What a DUF433 domain-containing protein asks of a minibinder

A tryptophan on one helix of the target, a bacterial DUF433 domain-containing protein, offered its broad ring to a cluster of side chains from a 64-residue helical minibinder. All structures and binding effects described here were computed, and experiments would be needed to confirm them.

Target sequence: MSMVLVSNGQSAIIRTERGLTIAGTRITLYDVMDYLKAQYPPKLIREKLGLNDRQIDSALAYIETHCTEVEAEYQECLQTATEIRQYWEERNRERFAKIAAMPPKPGQETIRAKLQEWKARIESQS

Starting binder sequence: QSFKEIKKELDDDTKEELVAVLELYFRKKKAKILRKLGYTERQISEITYENYDYIKEIVKEILQ

Modelled complex:
Amino acid sequence: MSMVLVSNGQSAIIRTERGLTIAGTRITLYDVMDYLKAQYPPKLIREKLGLNDRQIDSALAYIETHCTEVEAEYQECLQTATEIRQYWEERNRERFAKIAAMPPKPGQETIRAKLQEWKARIESQS
Amino acid sequence: QSFKEIKKELDDDTKEELVAVLELYFRKKKAKILRKLGYTERQISEITYENYDYIKEIVKEILQ
């Protein structure tokens, strides 16, 4: 048991610039954590992420034995994703506010109104 | 009337608005497709951020 846990965790999970990653894939343990937090069973997680049984078993074993480290890094990933989204939303808001401060020139009133209608529809579609 | 012809008739502020709306449209469309495919919001955020320059190139091509 102890040899399998140490070997599987160390050899099957590597650290890349994206963090703790399943060897041979672009799938991170934080991707697995997304589904674990959503209470997906391992079989469904495997199918969603396109993993084989060895890969999902190794990921789950690593998470179980290194839970404090993985949870902490997962929370950092969530915070980073939130900060990036907020940054771009504020940049987008500023961009449209700048445009709105400039009244349309003659001949452009209708197209400017249609663009604002389209923007509102896009935003309402969640 | 083509996008190229319509673009020639637009003032600079309206062109900028068209670009901004198109970029927003494509970003939202990609996120919607990814949700239908079962991606989590964290994954969608990562993917759409990585593809921001790609979306700008699509809009640039449409408006040429």

That tryptophan was Trp118. The binder's second helix lay against it and the target's Phe96, Ile99, Leu115 and Ile122, a nonpolar surface bordered by Arg95 and Arg112. The third helix reached the target's Trp88, Asp31 and Asp34. In each round, a script made replacements in the parent, meaning the best binder so far.

In round 1, adopting Asp13Gly and Tyr25Met made the binder hold the target more loosely in the prediction. Both sat in the second helix. Asp13 had rested against the target's Met102, which glycine only grazed, while methionine kept the tyrosine's contacts with the target's Trp118 and Ile122. The binder shifted, its Asp11 gaining contacts and its Thr14 losing them. Neither replacement could be blamed alone, and the parent stayed.

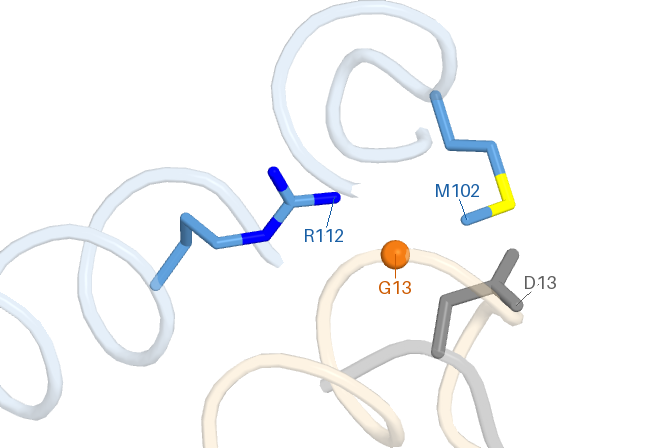
Asp13Gly near the target's Met102 and Arg112, with the old side chain gray, the new one orange and target residues blue. Dashes in these pictures mark polar contacts in a single prediction; a bond that most other predictions lack is treated as absent in the text.

Round 2, Glu17Leu with Tyr25Met, brought a large decline in predicted affinity. In the parent's second helix, Glu17 had formed a salt bridge with the target's Arg112 and a hydrogen bond with Gln116. The variant could not be placed reliably, so there were no new contacts to read. Tyr25Met had now featured in both losses, which made it a suspect without isolating it.

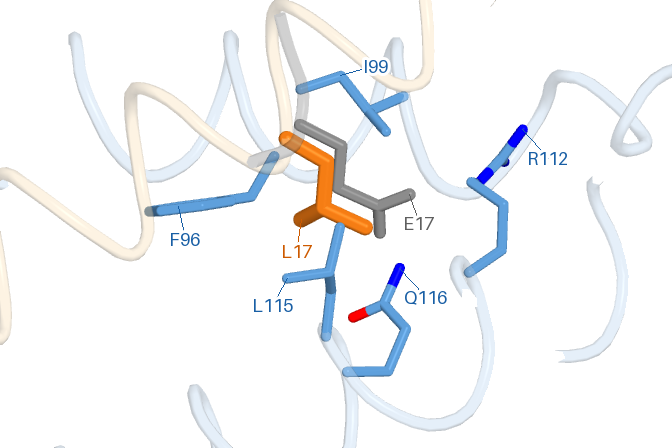
Glu17Leu among the target's Phe96, Ile99, Arg112, Leu115 and Gln116.

In round 3, modelled binding by the Leu24Met and Ser45Asn variant trailed that of the parent. Methionine kept leucine's contact with the target's Ile122 and extended to Lys119 and Glu123. Position 45, in the third helix, only skimmed the target with either side chain. The binder's Lys28 gained hydrogen bonds to the target backbone, while Thr14 lost its bond to the target's Gln108. These mixed changes did not clearly explain the decline.

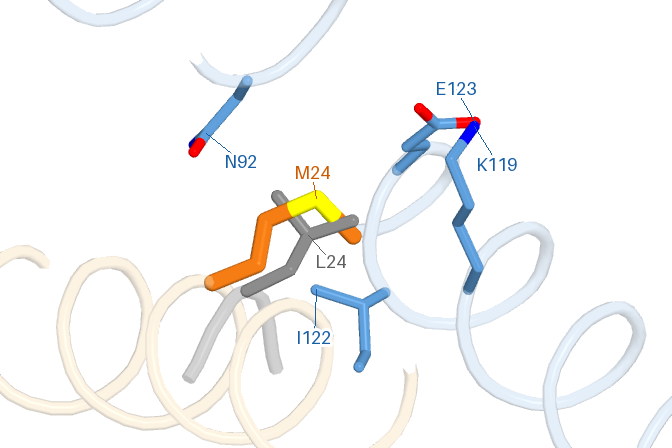
Leu24Met beside the target's Asn92, Lys119, Ile122 and Glu123.

With Asp13Ile and Ala20Leu built in for round 4, the binder was predicted to be a far looser partner. Ala20, midway along the second helix, had nestled against the target's Arg95 and Phe96, and Asp13 against Met102. No dependable bound arrangement emerged for the variant, leaving open which of the new hydrophobic side chains was responsible.

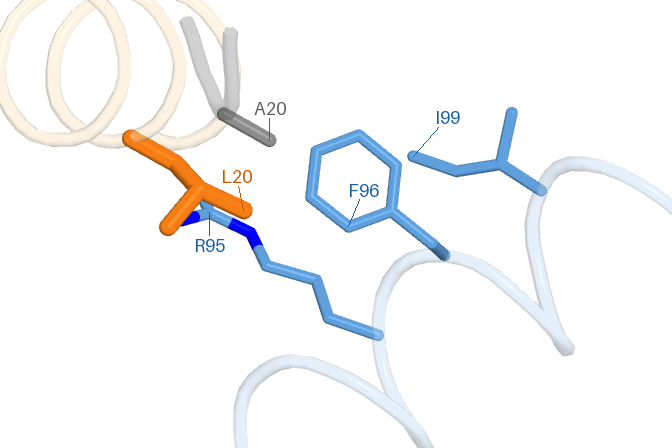
Ala20Leu, with the variant laid onto the parent's pose, near the target's Arg95, Phe96 and Ile99.

The round 5 pair, Val19Ala and Arg27Lys, was computed to lower affinity sharply. These second-helix residues had merely brushed the target, Val19 at Arg95 and Arg27 at Asn92, yet the variant's position on the target was uncertain. Such light contacts did not account for so large a loss.

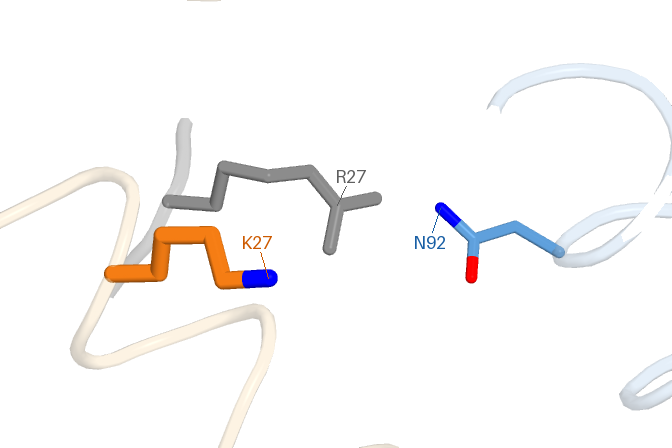
Arg27Lys beside the target's Asn92.

Once Glu17Leu and Ser45Asn were introduced in round 6, the binder was predicted to bind more tightly. Leu17 gave up glutamate's salt bridge to the target's Arg112 and hydrogen bond to Gln116, but lay against both residues, kept Ile99 and Leu115, and reached Phe96. Asn45 hardly met the target's Arg85. The binder's Thr14 moved its hydrogen bond from the target's Gln108 to Arg112, and the binder's Asp11 and Lys28 gained bonds to the target backbone.

Leucine plausibly suited this largely nonpolar patch, where a charged group must pay for shedding water. Still, each replacement had earlier appeared in a losing pair, and neither was tested alone. Both were carried forward in the new parent.

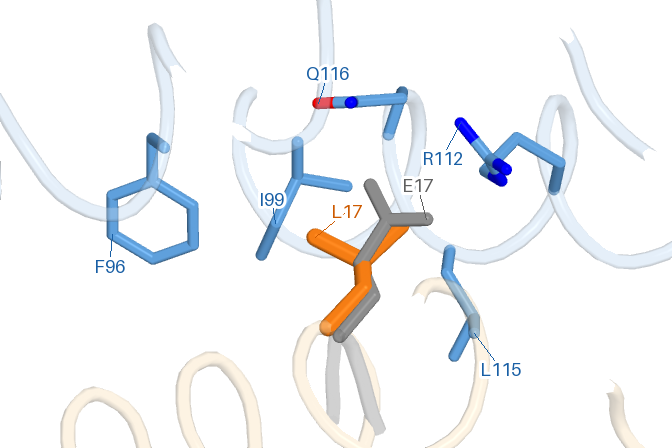
Glu17Leu with the target's Phe96, Ile99, Arg112, Leu115 and Gln116.

For Thr14Gln and Leu17Glu in round 7, the affinity estimate was a steep decline from the parent. The pair removed the threonine that bonded to the target's Arg112, near the start of the second helix, and returned a charge to the patch around the target's Ile99 and Leu115. Without a trustworthy model of the complex, the cause remained unclear.

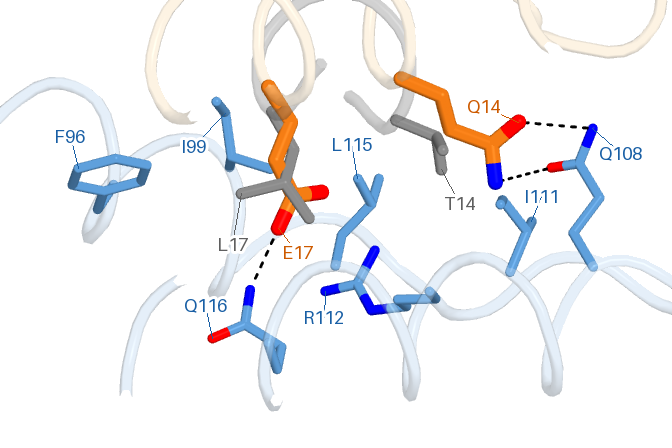
Leu17Glu and Thr14Gln among target residues including Phe96, Gln108, Arg112 and Leu115.

In round 8, predicted binding by the Thr14Phe and Lys28Ile variant fell far behind the parent's. Phenylalanine leaned on the target's Gln108 in place of threonine's bond to Arg112, and the binder's Asp11 lost its hydrogen bonds to the target's Lys105 and Gln108. At the helix's other end, isoleucine touched the target's Ile122 and Ser126 but could not reproduce lysine's bonds to the backbone of Ile122 and Gln125. Nonpolar contact seemed a poor exchange for these polar anchors.

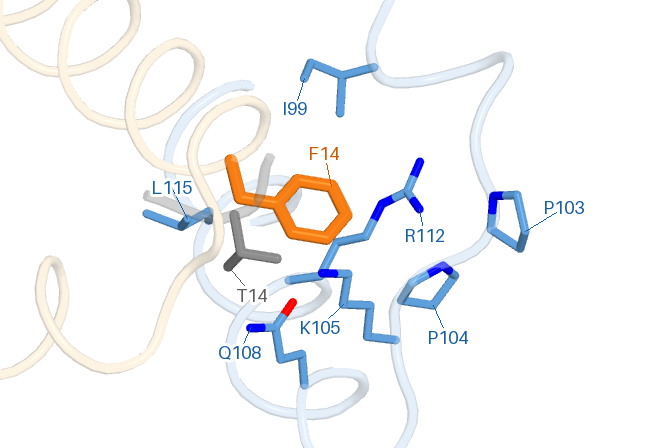
Thr14Phe near target residues including Lys105, Gln108 and Arg112.

Given Glu23Lys and Glu50Ala in round 9, the binder was expected to make a much looser partner. Glu23, in the second helix, had formed a salt bridge with the target's Arg95, and lysine put a positive charge beside that arginine. In the third helix, alanine lost Glu50's contact with the target's Ile84. The binder's Ala20 and Tyr52 also slipped off the target's Arg95 and Trp88, respectively. Repulsion was a likely contributor, though its share could not be separated.

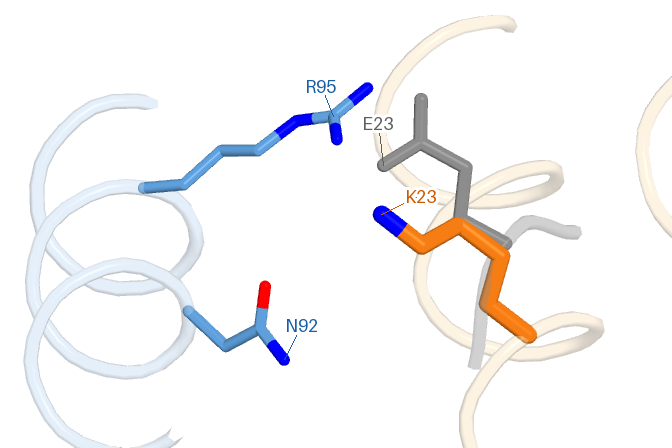
Glu23Lys beside the target's Asn92 and Arg95.

Round 10's variant, Leu17Phe with Glu23Gln, was predicted to be affinity-lowering. Phenylalanine touched the same target residues as leucine, so its extra bulk found no new partner. Glutamine kept a hydrogen bond to the target's Arg95 but lacked the charge for a salt bridge. Together with round 9, this suggested that an acid was valuable at binder position 23.

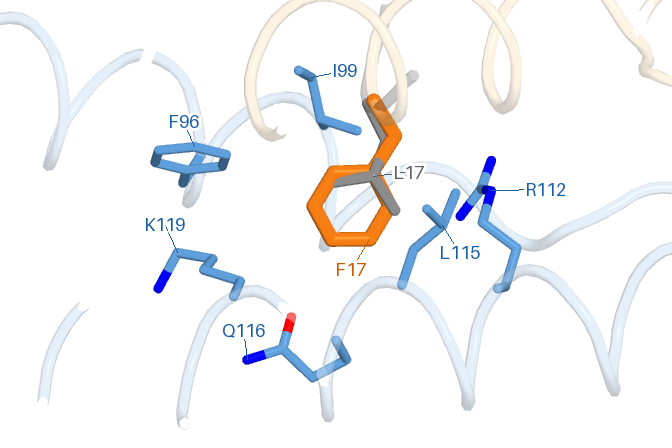
Leu17Phe among target residues including Phe96, Ile99, Leu115 and Lys119.

With Thr14Gly and Leu17Glu in round 11, the modelled binder bound about as before, and the parent was retained. Glycine made only glancing contact with the target's Arg112 and Leu115. Glu17 lost the target's Phe96 but recovered its polar links to Arg112 and Gln116, and the binder's Asp11 also paired with Arg112. This variant differed from round 7's only at position 14, so alongside Glu17, glycine served much better than glutamine, perhaps because space there was limited.

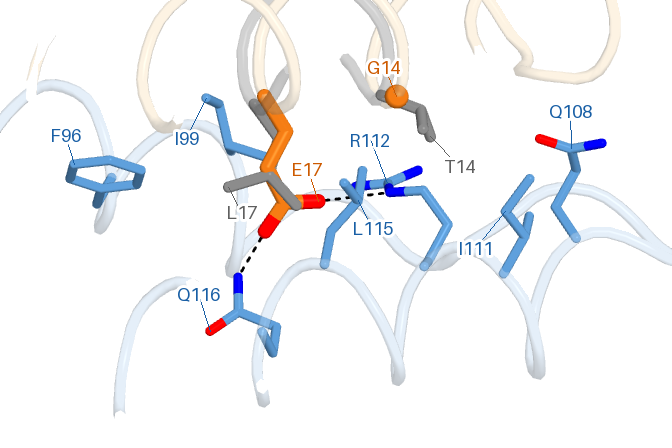
Leu17Glu and Thr14Gly with target residues including Phe96, Arg112, Leu115 and Gln116.

Round 12 combined Thr14Phe and Leu22Phe, and computed affinity dropped far below the parent's. Thr14 had bonded to the target's Arg112, and Leu22, in the second helix, had rested on the target's Trp118. The variant had no reliable placement. Crowding by either ring was conceivable, and Thr14Phe had also accompanied the large loss in round 8.

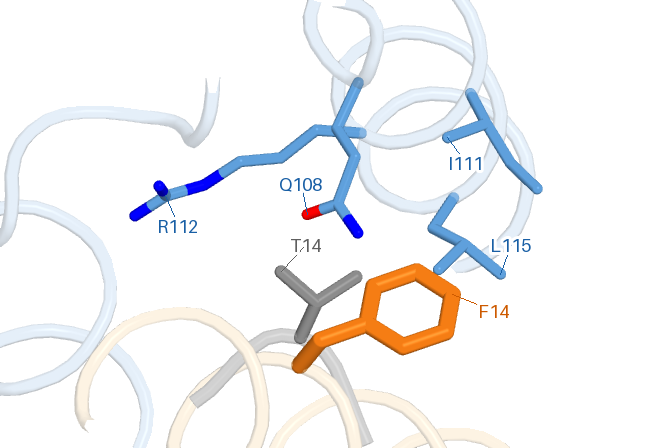
Thr14Phe beside the target's Gln108, Ile111, Arg112 and Leu115.

In round 13, expected binding by the Asp11Leu and Leu22Arg variant lagged the parent's by a wide margin. Asp11, in the loop before the second helix, had hydrogen-bonded to the backbone of the target's Lys105, which a leucine side chain cannot do. Arginine brought a charge to a position that had met the target's Trp118 with hydrocarbon. Either mismatch might have mattered, but the complex was too uncertain to tell.

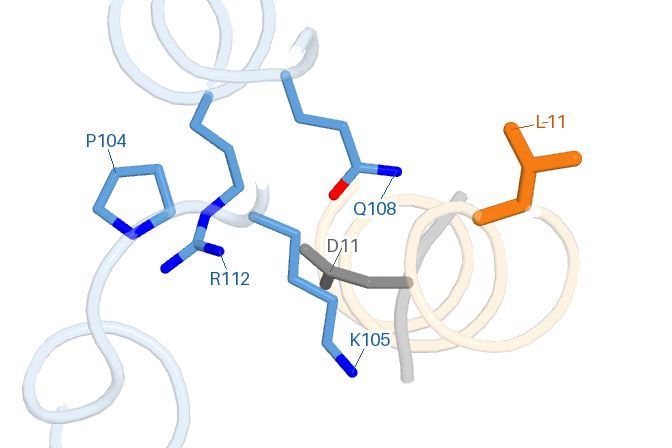
Asp11Leu near the target's Pro104, Lys105, Gln108 and Arg112.

Building in Thr14Leu and Val19Lys for round 14 gave the target a far looser predicted partner. Leucine touched the target's Gln108 and Arg112 without threonine's hydrogen bond. As in round 8, the binder's Asp11 lost its hydrogen bonds, though here it gained a salt bridge to the target's Lys105. Lys19 placed a positive charge near the target's Arg95, which valine had only brushed. A disturbed loop and charge repulsion may both have contributed.

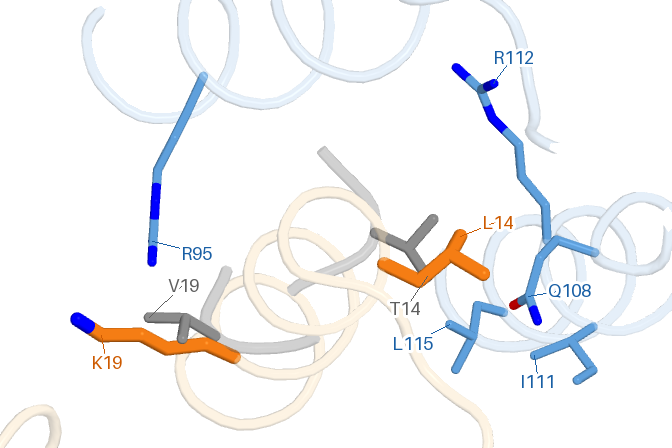
Thr14Leu and Val19Lys with target residues including Arg95, Gln108 and Arg112.

In round 15, Phe3His with Tyr52Phe was calculated to weaken binding. Phe3, in the first helix, had touched the target's Trp118, and Tyr52, in the third, the target's Trp88. Neither new side chain held a steady contact. Losing aromatic packing on the tryptophans was a reasonable explanation, even though the change at position 52 removed only a hydroxyl group.

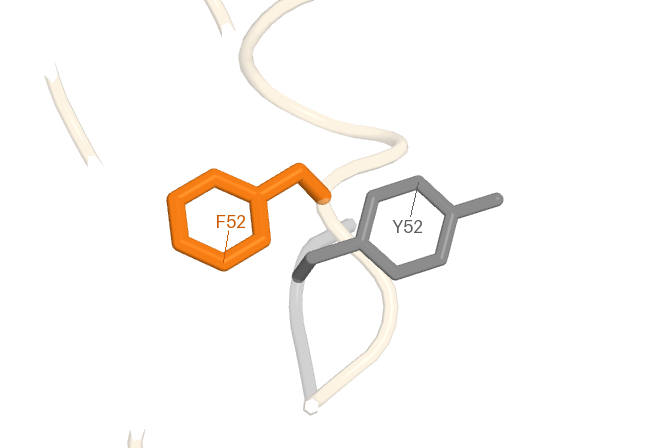
Tyr52Phe, with the parent laid onto the variant's pose and no target residue close enough to be drawn.

After Ala20Trp and Leu22Met were introduced in round 16, the binder was predicted to bind much more loosely. Methionine preserved leucine's contact with the target's Trp118. Tryptophan reached beyond the target's Arg95 and Phe96 to Asn92 and Lys119, while the binder's Leu17 lost the target's Arg112 and Gln116, and Val21 lost Phe96. The large ring may have fitted awkwardly between the helices despite touching more of the target.

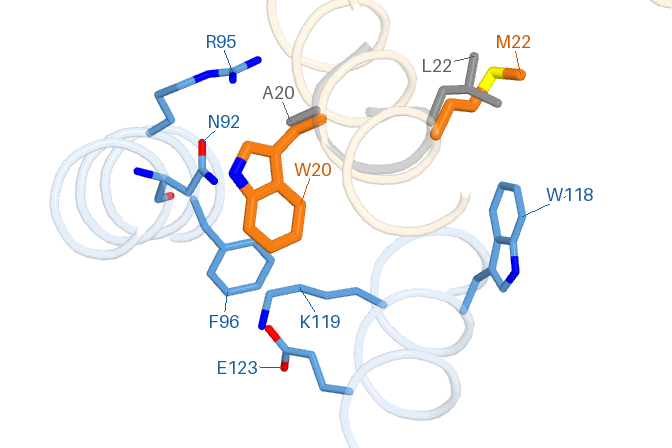
Ala20Trp and Leu22Met among target residues including Arg95, Phe96, Trp118 and Lys119.

For round 17's Ala20Val and Val21Ile, predicted affinity showed no real departure from the parent, which was kept. Val20 added the target's Asn92 to alanine's contacts, and Ile21 added the target's Leu115 and Lys119 to Phe96 and Trp118. Nearby, the binder's Leu24 traded the target's Ile122 for Phe96. Modest aliphatic growth appeared to be tolerated here.

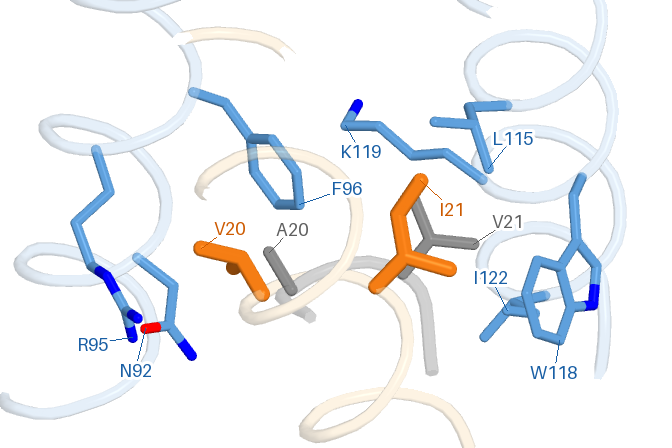
Val21Ile and Ala20Val with target residues including Asn92, Phe96, Leu115 and Trp118.

In round 18, computed binding by the Ala20Phe and Gln43His variant fell short of the parent's. Histidine, in the third helix, kept glutamine's hydrogen bond to the target's Asp31 and also pressed against it. Phe20 reached the same target residues as tryptophan had, and the binder's Lys28 lost its bond to the target's Gln125. An aromatic ring at position 20 again looked unsuitable, though it was never tested alone.

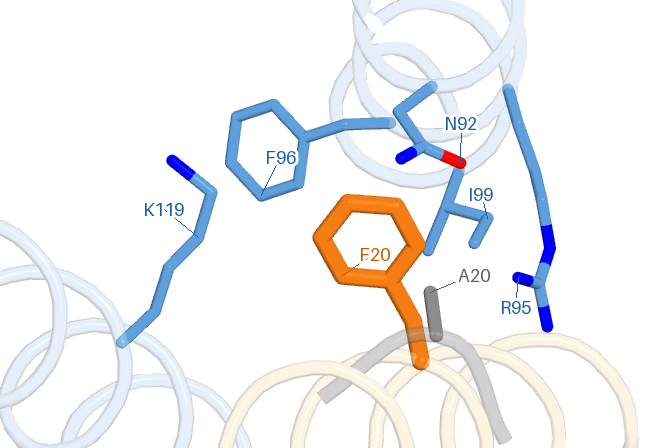
Ala20Phe beside the target's Asn92, Arg95, Phe96, Ile99 and Lys119.

With Asp13Gly and Ala20Leu built in for round 19, the binder was predicted to be a tighter partner, and both replacements were kept. Leu20 added the target's Asn92 to Arg95 and Phe96. Gly13 largely let go of the target's Met102, while the binder's Asp11 gained contact with the target's Pro104 and a salt bridge to Arg112, as in round 1. The binder's Val21 lost the target's Phe96 here too, so that loss alone could not explain rounds 16 and 18.

Leucine may have filled the space at position 20 without a ring's rigid bulk. Yet it had fared badly with Asp13Ile, and Asp13Gly had lost with Tyr25Met, both in the starting design. Their value apparently depended on the surrounding sequence.

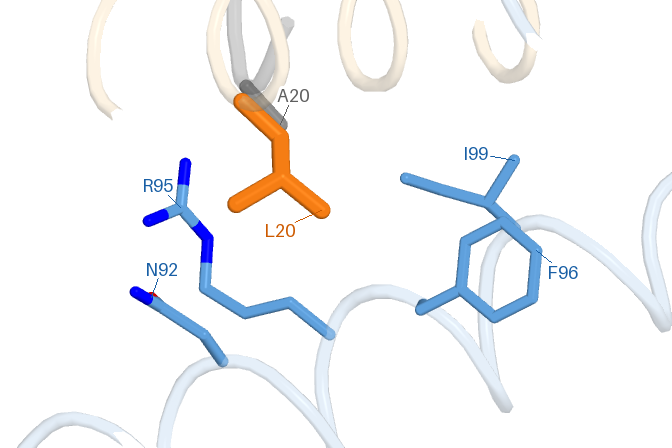
Ala20Leu beside the target's Asn92, Arg95, Phe96 and Ile99.

That variant was the best design overall. It carried Asp13Gly, Glu17Leu, Ala20Leu and Ser45Asn, had a confidently modelled interface, and was predicted to bind far better than the starting binder.

Final binder sequence: QSFKEIKKELDDGTKELLVLVLELYFRKKKAKILRKLGYTERQINEITYENYDYIKEIVKEILQ

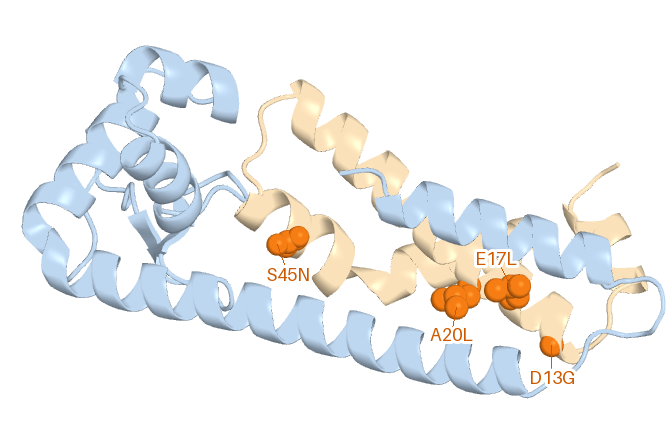
The whole final complex, with the target pale blue, the binder pale orange and side chains that differ from the start as orange spheres.

The predictions favored a second helix with a mostly aliphatic face: Leu17 and Leu20 against the target's Phe96, Leu18 on its Leu115, and Val21, Leu22 and Tyr25 around its Trp118. Polar binder residues framed that face, with Asp11 and Thr14 engaging the target's Arg112, Glu16 and Glu23 pairing with its Arg95, and Lys28 bonding to its backbone. On the third helix, Tyr49 and Tyr52 met the target's Trp88, and Arg42 paired with its Asp31 and Asp34, although positions 42 and 49 were never varied.

The predictions went against variants with a side chain larger than threonine at binder position 14, an aromatic ring at 20, a positive charge at 19 or 23, or a hydrophobic residue in place of the anchors at 11 and 28. Because replacements came in pairs, these preferences remained inferences. Overall, the favored binder placed medium-sized hydrophobic side chains on the target's nonpolar patch, maintained contact with both tryptophans, and kept acids beside the flanking arginines.